# Shaping an antibody Fv against a Parabacteroides integrase SAM-like domain

The target was a phage integrase SAM-like domain-containing protein from Parabacteroides, possibly represented here by a single domain.

Target sequence: MDEKDLVEGIREYISLLQKEGRYSSAKSYQDAMNSFIRYSGTDRIPYTYINKDTLRRYEAYLLEKGCMRNTVSTYIRRLRCIY

Starting antibody Fv: VH: EVQLVQSGAEVKKPGASVKVSCKASGYTFTDYFMYWVRQAPGQGLEWIGEIYSYDGDTNFNEKFKSRATLTVDTSTSTAYLELSSLRSEDTAVYYCARKDSEGYWGQGTLVTVSS VL: DIQMTQSPSSLSASVGDRVTITCKASQNVDFFVAWFQQKPGKAPKGLIYSASSLASGVPSRFSGSGSGTDFTLTISSLQPEDFATYYCQQTGFGTITFGQGTKVEIK

Computed backbone of the complex, before any changes:
């Protein structure tokens, strides 16, 4: 079966939220997506990459970079919501 | 159809500044990071920094942080690199590249710094 | 900071040869590695992203493998247009680091 990637899924959901007039929620997803693209260096991330261990490594990276805990929690929730 | 077209070659004296432009087309400019790389004659590739076209957020190689400025103009879909306090070792081809899986690069801009 | 070490620095090969280039990261970089081809006087061209995925329009004789610290680019049957310099690139963690390059020359 075709492997759908995380970034494609997030962009589709952002489009849906914007169409529904939910611009603040769409922005939150866009921020989370862009943070992860900076972390991974790629816009092609298979859904199978997203799991407990990979998200913990990402969380540690964000905290070490100096992101506030609330921001980190939001980014993790947004990624989990998509898959 | 994605294209990154850079400004022309520059000849500069030590101590001057240079500003290289990179005009993007064929995609939604604000969806992507743009990064900058240089290559001195006969040398490898050296990352300078990156900028998020959406909000202008930047991240730099520490080597360049004090002298490099990255900006974007979303109304013209153009990214800019400015490098100040030029030295002869800054002579290189400067490239812009879109940060993605496809690996789109500009054609390069030769900057020559000589007395 | 993350360092990427390529080997060999150069190699000589004949058309039809299988060519293998390796890249070792100084720390675990997950699959956040890309490979580029550069010919003299030209901009680099993307070949592989995410360690093993082929970029659009790239011939299937190119393949990438690895994760963590050890990465490989393979050209299964070298063609005349493949004589070039190849670079690995670590792309993640908010930084970009290149290997020093591998020049593939005709024997």
């Amino acid at each position: 079966m075709d492997e759908k990637d995380l970034v494609e899924g997030i962009r589709e959901y952002i489009s849906l939220l914007q169409k529904e007039g939910r611009y603040s929620s769409a922005k939150s997803y866009q921020d989370a997506m862009n943070s992860f693209i900076r972390y991974s260096g790629t816009d092609r991330i298979p859904y199978t990459y997203i799991n407990k261990d990979t998200l913990r490594r990402y969380e540690a990276y964000l905290l070490e970079k100096g992101c506030m805990r609330n921001t980190v929690s939001t980014y993790i929730r947004r990624l989990r919501c998509i898959y | 159809e994605v294209q990154l077209v850079q400004s022309g070659a520059e000849v500069k004296k030590p101590g001057a500044s240079v500003k290289v432009s990179c005009k993007a087309s064929g995609y939604t400019f604000t969806d992507y990071f743009m990064y900058w790389v240089r290559q001195a004659p006969g040398q490898g590739l050296e990352w300078i920094g990156e900028i998020y076209s959406y909000d202008g957020d930047t991240n730099f190689n520490e080597k360049f942080k004090s002298r490099a400025t990255l900006t974007v103009d979303t109304s013209t879909s153009t990214a800019y690199l400015e490098l100040s306090s030029l030295r002869s070792e800054d002579t290189a081809v400067y490239y812009c590249a879109r940060k993605d899986s496809e690996g789109y690069w500009g054609q390069g801009t030769l900057v020559t710094v000589s007395s | 900071d993350i360092q990427m070490t390529q080997s060999p620095s150069s190699l000589s090969a004949s058309v039809g040869d299988r060519v293998t280039i390796t890249c070792k990261a100084s720390q675990n970089v997950d699959f956040f590695v890309a490979w580029f081809q550069q010919k003299p006087g030209k901009a680099p061209k993307g070949l592989i992203y995410s360690a093993s995925s082929l970029a659009s329009g790239v011939p299937s004789r190119f393949s990438g493998s690895g994760s963590g610290t050890d990465f490989t680019l393979t050209i299964s049957s070298l063609q005349p247009e493949d004589f070039a310099t190849y670079y690995c690139q670590q792309t993640g963690f908010g930084t970009i680091t290149f290997g020093q390059g591998t020049k593939v020359e005709i024997k």

All structures and effects described here were computed, and none was confirmed by experiment. Residues are numbered sequentially along each chain, not by an antibody scheme, and binder residues are labelled VH or VL.

The starting design straddled the end of a target helix and the loop that follows it. VH Phe33 lay against target Asn34, Ile37 and Arg38, while VH Glu50 and VH Asp57 formed salt bridges with that arginine. CDR-H3 met the loop from target Gly41 to Arg44. CDR-L3 made backbone hydrogen bonds with target Arg38 and Tyr39, and CDR-L1 reached target Tyr49 and Arg57.

## 1. VH Tyr54 to Glu, VL Phe93 to Trp

Predicted binding was weaker than for the starting design. VH Tyr54 had rested against target Gln30, whereas glutamate only grazed target Lys27 and Gln30. VL Trp93 kept its predecessor's contacts with target Tyr39 and Tyr61, but neighbouring VL Gly94 lost its backbone bond to target Arg38. Either loss could have mattered, and neither change was kept.

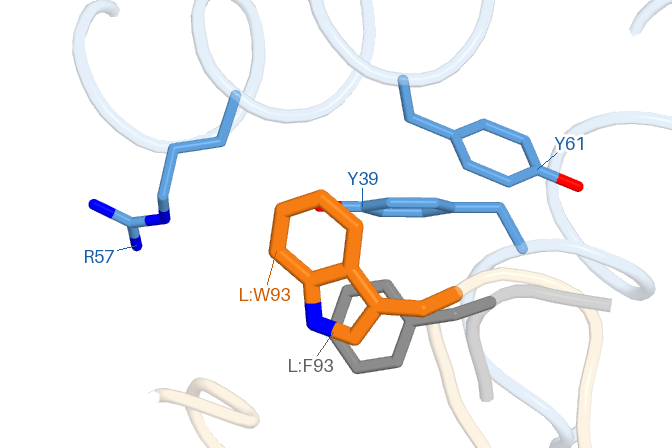
VL Phe93 to Trp, with the old side chain in gray, the new one in orange, and target Tyr39, Arg57 and Tyr61 in blue. Only one of the repeated predictions is pictured each time, with dashes for its possible hydrogen bonds; the text follows the consensus of the predictions, so the two can differ.

## 2. VH Asp57 to Glu, VH Lys99 to Arg

Computed binding hardly moved. Both changes preserved charge, and the longer acid at VH 57 still paired with target Arg38. VH Arg99 traded lysine's close contact with target Gly41 for glancing ones. The starting design remained the best so far.

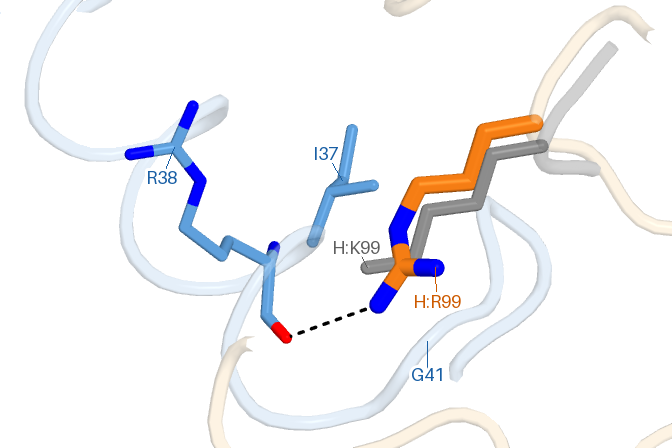
VH Lys99 to Arg beside target Ile37, Arg38 and Gly41.

## 3. VH Lys99 to Gly, VH Ser101 to Thr

This pair was predicted to diminish binding and was dropped. Glycine removed the side chain that had covered target Gly41. VH Ser101 had hydrogen-bonded to target Asp43 through both backbone and side chain and had leaned on target Arg44, but threonine only brushed the loop. Extra flexibility from glycine or crowding from threonine's branch may have loosened CDR-H3.

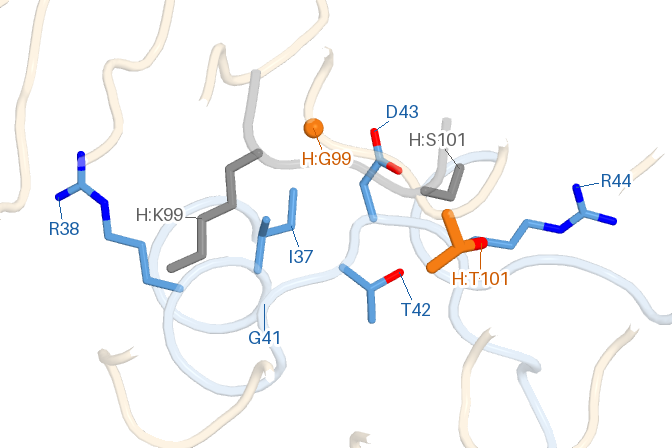
VH Ser101 to Thr and VH Lys99 to Gly near target Gly41, Thr42, Asp43 and Arg44.

## 4. VH Tyr52 to Asn, VL Gly92 to Leu

Predicted binding was much stronger, and this variant became the best design so far. In CDR-L3, leucine laid a nonpolar side chain against target Tyr39, where glycine had offered almost no surface. In CDR-H2, asparagine gave up tyrosine's hydrogen bond and packing with target Asn34. However, VH Asp57 gained a backbone hydrogen bond to target Arg38, VH Asn59 settled against the same arginine, and VH Asp31 met target Arg11. A close approach between negatively charged VH Asp100 and target Asp43 also disappeared. Better burial of the target's ring and a resettled VH could both have contributed, and both changes were carried forward.

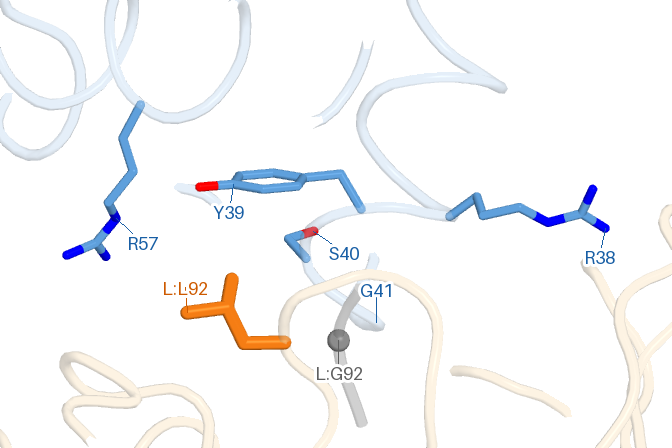
VL Gly92 to Leu among target Arg38, Tyr39, Ser40, Gly41 and Arg57.

## 5. VH Asp31 to Asn, VL Leu92 to Phe

Computed binding went down sharply from variant 4, which remained the best so far. VH Asn31 kept the backbone hydrogen bond to target Arg11, but the neutral amide lost aspartate's salt bridge and packing. VL Phe92 still lay against target Tyr39, although VL Gly94 lost its backbone bond to that residue. The missing charge and the bulkier ring were both plausible causes.

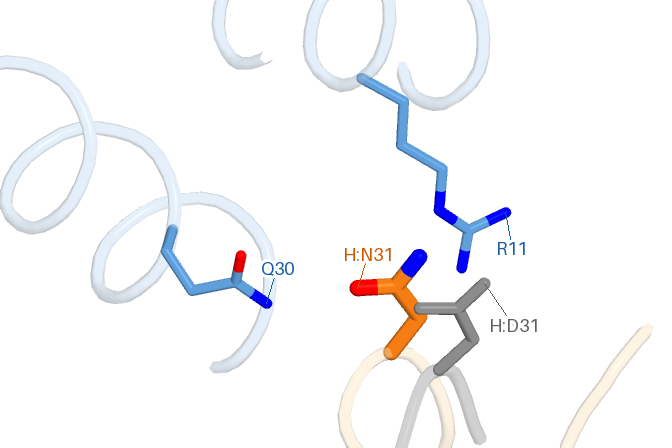
VH Asp31 to Asn with target Arg11 and Gln30.

## 6. VH Asp100 to Ser, VL Asp30 to Glu

The variant was predicted to bind about as well as the best design so far and was not adopted. VL Glu30 reproduced aspartate's hydrogen bond and packing with target Tyr49 and its salt bridge with target Arg57, suggesting room for either acid. VH 100 stayed at the fringe of target Asp43, while VH Tyr32 gained contact with that residue.

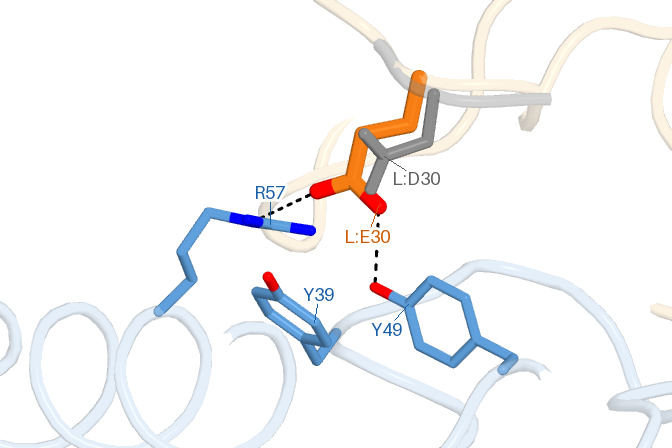
VL Asp30 to Glu near target Tyr39, Tyr49 and Arg57.

## 7. VH Tyr32 to Val, VL Asp30 to Lys

These changes were predicted to destabilize the complex greatly and were discarded. The binder could not be placed reliably, so its new contacts were unknown. VH Tyr32 had only skimmed target Asp43, whereas VL Asp30 had paired with target Arg57. Putting a positive charge opposite that arginine was the likelier problem, though the valine could not be cleared.

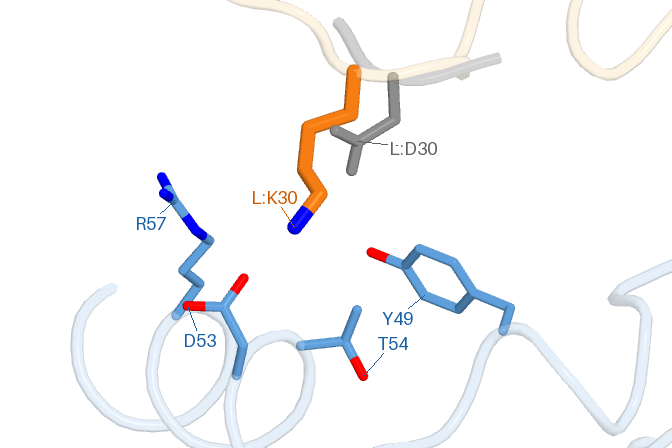
VL Asp30 to Lys with target Tyr49, Asp53, Thr54 and Arg57.

## 8. VH Asn52 to Leu, VL Val33 to Leu

Predicted binding was essentially unchanged, so variant 4 stayed in place. VH Leu52 restored contact with target Asn34, but VH Asn59 lost its contact with target Arg38, perhaps an even trade. Neither side chain at VL 33 touched the target consistently.

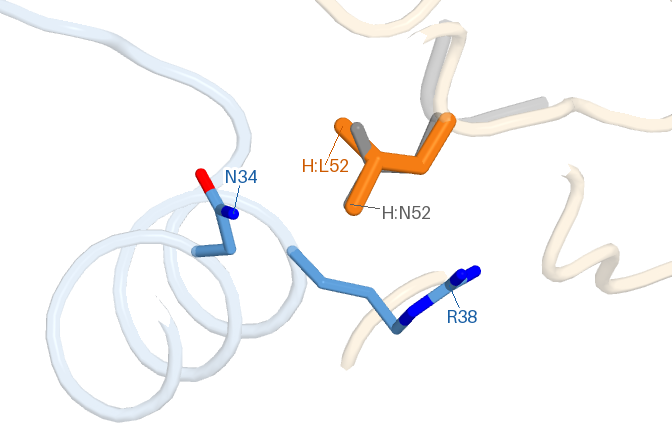
VH Asn52 to Leu beside target Asn34 and Arg38.

## 9. VH Asn59 to Tyr, VH Lys99 to Arg

The variant was predicted to bind worse and was set aside. VH Tyr59 lay against target Arg38, as asparagine had. VH Arg99 hydrogen-bonded to that residue's backbone but brought positive charge close to it, and VH Asp57 lost both its salt bridge and its backbone bond there. Because arginine at VH 99 had been tolerated in variant 2, its effect probably depended on its surroundings, including the larger tyrosine.

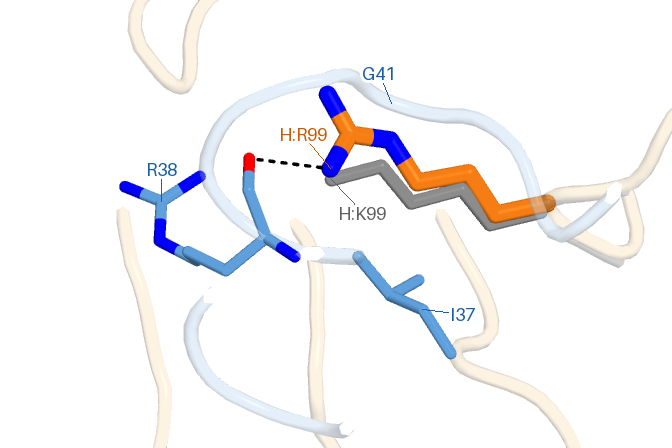
VH Lys99 to Arg with target Ile37, Arg38 and Gly41.

## 10. VH Lys99 to Tyr, VL Val33 to Leu

Computed binding went down, and neither change was retained. VH Tyr99 kept the contact with target Gly41 and added target Ile37. Meanwhile, VH Ser101 lost its side-chain hydrogen bond to target Asp43, and VL Phe32 parted from target Ile45. VL Leu33 again had no lasting contact and had been tolerated in variant 8, which hinted that the bulky ring disturbed its neighbours.

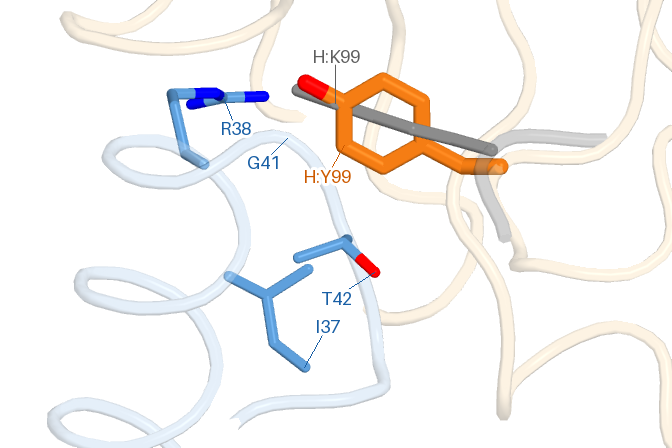
VH Lys99 to Tyr near target Ile37, Arg38, Gly41 and Thr42.

## 11. VH Asp100 to Ser, VH Ser101 to Ala

Together these changes were predicted to boost binding, and both joined those of variant 4 in a new best design so far. VH Ala101 gave up serine's side-chain hydrogen bond but kept the backbone bond to target Asp43 and the contact with target Arg44. VH Ser100 removed a negative charge near target Asp43, against which VH Tyr32 now rested. That serine had brought no net gain in variant 6, so the benefit may have come from the alanine or from the combination.

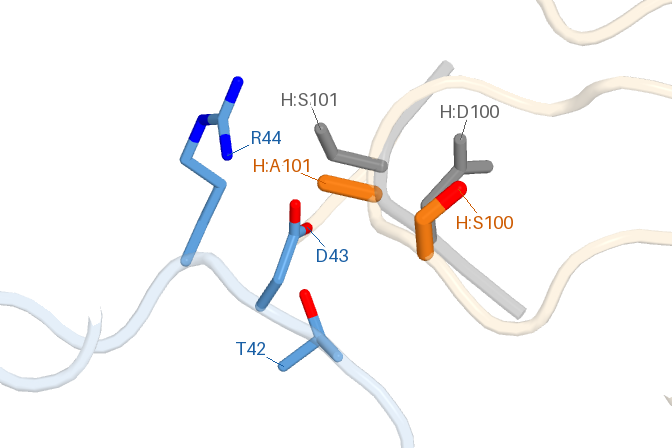
VH Ser101 to Ala and VH Asp100 to Ser beside target Thr42, Asp43 and Arg44.

## 12. VH Asp31 to Gly, VL Phe32 to Tyr

Compared with variant 11, predicted binding was far weaker, and the pair was dropped. VH Gly31 held only the backbone bond to target Arg11, repeating the lost salt bridge of variant 5. VL Tyr32 stayed against target Ser40 and Ile45 but left target Thr42 and Tyr49, and VL Asp30 also let go of that tyrosine. The added hydroxyl may have fitted poorly, although the two changes' effects could not be separated.

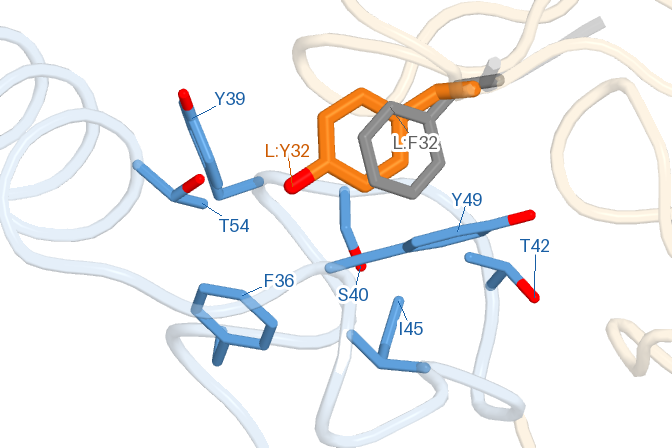
VL Phe32 to Tyr among target residues including Ser40, Thr42, Ile45 and Tyr49.

## 13. VH Asn52 to Pro, VH Ser100 to Asp

This combination was predicted to diminish binding and was not kept. Both positions had only marginal target contact before and after. Elsewhere, VH Tyr32 left target Asp43, and VH Lys99 lost a hydrogen bond to the backbone of target Arg38. Returning an acid near target Asp43 may have been unfavorable, or proline may have constrained CDR-H2.

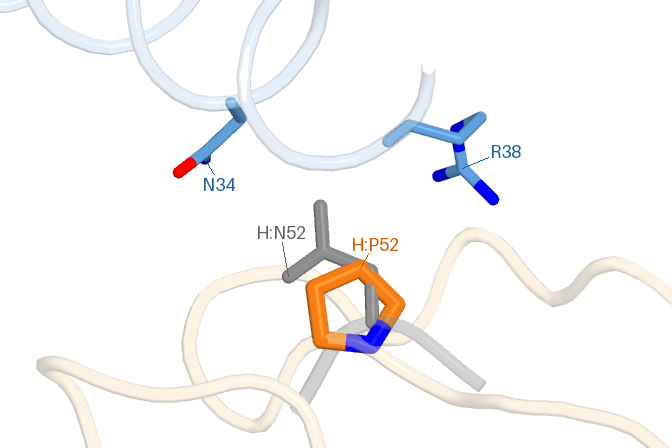
VH Asn52 to Pro with target Asn34 and Arg38.

## 14. VH Ser100 to Arg, VL Val29 to Arg

Computed binding fell steeply, leaving variant 11 the best so far. VH Arg100 reached target Asp43 but also pressed against positively charged target Arg44, and VH Ala101 lost its backbone bond to the aspartate. With opposite charges adjacent on the target, a small neutral residue seemed better suited to VH 100. VL Arg29 made no consistent contact where valine had grazed target Arg57, and it may have disturbed CDR-L1 indirectly.

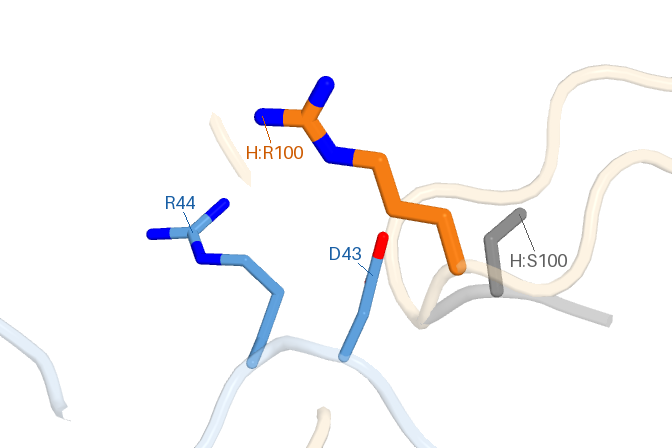
VH Ser100 to Arg beside target Asp43 and Arg44.

## 15. VL Phe93 to His, VL Gly94 to Lys

The variant was predicted to bind far worse and was discarded. No dependable arrangement of the complex emerged, so only the old contacts offered clues. VL Phe93 had nestled against target Tyr39, Arg57 and Tyr61, and together with VL Gly94 it had bonded to the backbone of target Arg38 and Tyr39. A more polar ring and a positive side chain near target Arg38 could each have upset that fit.

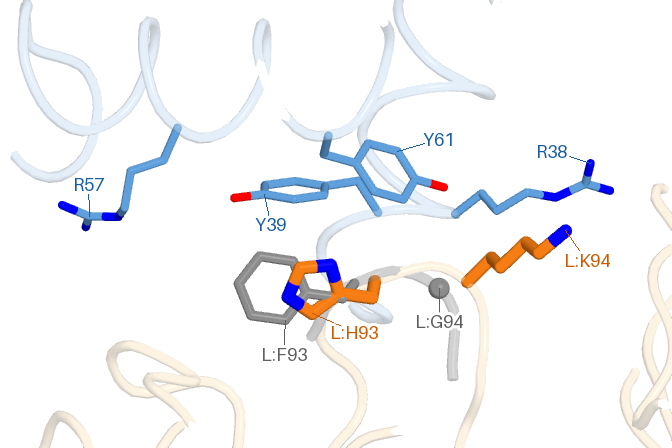
VL Phe93 to His and VL Gly94 to Lys with target Arg38, Tyr39, Arg57 and Tyr61.

## 16. VH Asp31 to Gln, VL Gly94 to Ser

Predicted binding was much weaker, and neither change was carried on. Like asparagine and glycine before it, VH Gln31 kept the backbone bond to target Arg11 without the salt bridge. VL Ser94 gained contacts with target Arg38 but lost the backbone bond to target Tyr39. Every neutral replacement at VH 31 had accompanied a large predicted loss, implicating the charge, though none was tested alone.

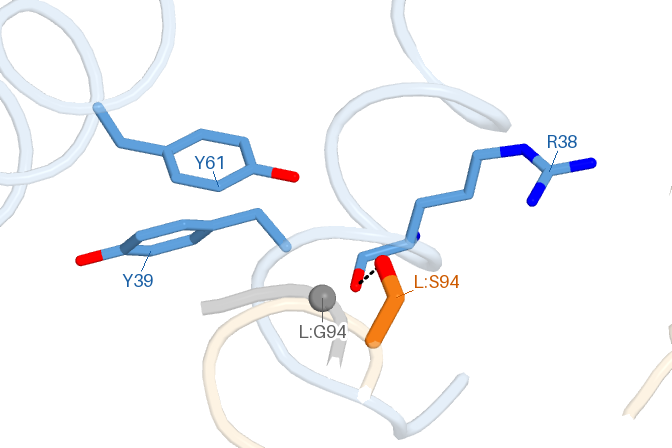
VL Gly94 to Ser near target Arg38, Tyr39 and Tyr61.

## 17. VH Glu50 to Gln, VH Asn52 to Val

The pair was predicted to destabilize the complex severely and was rejected. VH Gln50 lost glutamate's salt bridge with target Arg38 and found no stable partner, while VH Val52 remained as peripheral as asparagine. The binder shifted, breaking the salt bridge between VH Asp31 and target Arg11 and the backbone bond from VH Asp57 to target Arg38. The acid at VH 50 had probably helped hold the whole Fv in position.

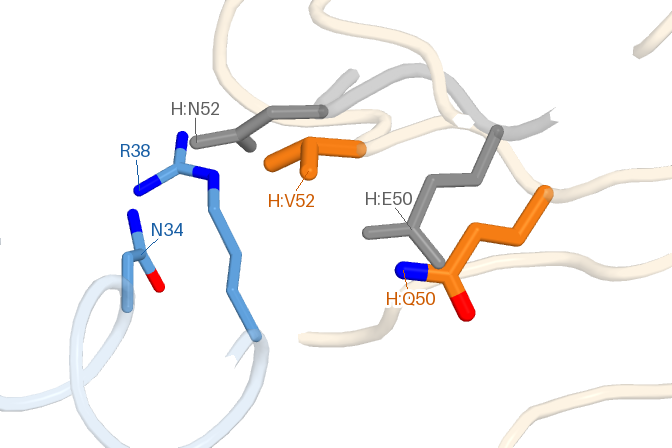
VH Asn52 to Val and VH Glu50 to Gln beside target Asn34 and Arg38.

## The final design and what the target wants

Variant 11 was the best overall and was predicted to bind far better than the start, with a confidently modelled interface. It carried VH Tyr52 to Asn, VH Asp100 to Ser, VH Ser101 to Ala and VL Gly92 to Leu.

Final antibody Fv: VH: EVQLVQSGAEVKKPGASVKVSCKASGYTFTDYFMYWVRQAPGQGLEWIGEINSYDGDTNFNEKFKSRATLTVDTSTSTAYLELSSLRSEDTAVYYCARKSAEGYWGQGTLVTVSS VL: DIQMTQSPSSLSASVGDRVTITCKASQNVDFFVAWFQQKPGKAPKGLIYSASSLASGVPSRFSGSGSGTDFTLTISSLQPEDFATYYCQQTLFGTITFGQGTKVEIK

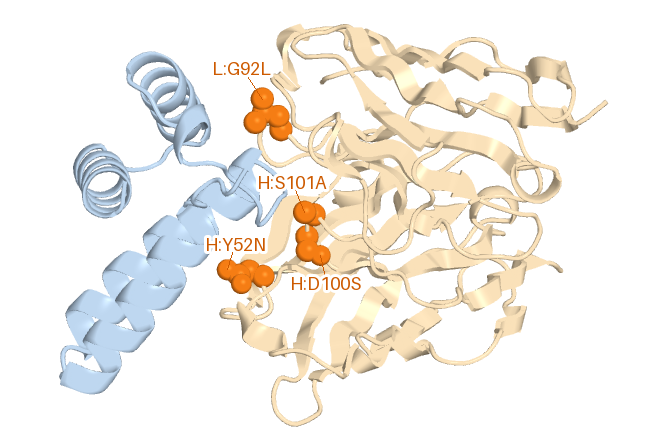
The whole final complex, with the target in pale blue, the binder in pale orange and the side chains that differ from the start as orange spheres.

Because changes came in pairs, preferences at single positions were inferences. Above all, the predictions favored acids facing the target's arginines: VH Asp31 for Arg11, VH Glu50 and VH Asp57 for Arg38, and Asp or Glu at VL 30 for Arg57. They also favored nonpolar cover for target Tyr39 from VL Leu92 and VL Phe93, with VL Gly94 preserving the backbone pairing. VH Phe33, which was never varied, covered the target helix, and VL Phe32 lay against the adjoining loop.

Along that loop, the predictions favored lysine at VH 99 and small, neutral residues after it, Ser at VH 100 and Ala at VH 101. VH 52 accepted either Asn or Leu. They disfavored neutralizing or reversing the paired acids, adding positive charge near target Arg38, Arg44 or Arg57, and gaining local contact at the expense of neighbouring hydrogen bonds and salt bridges.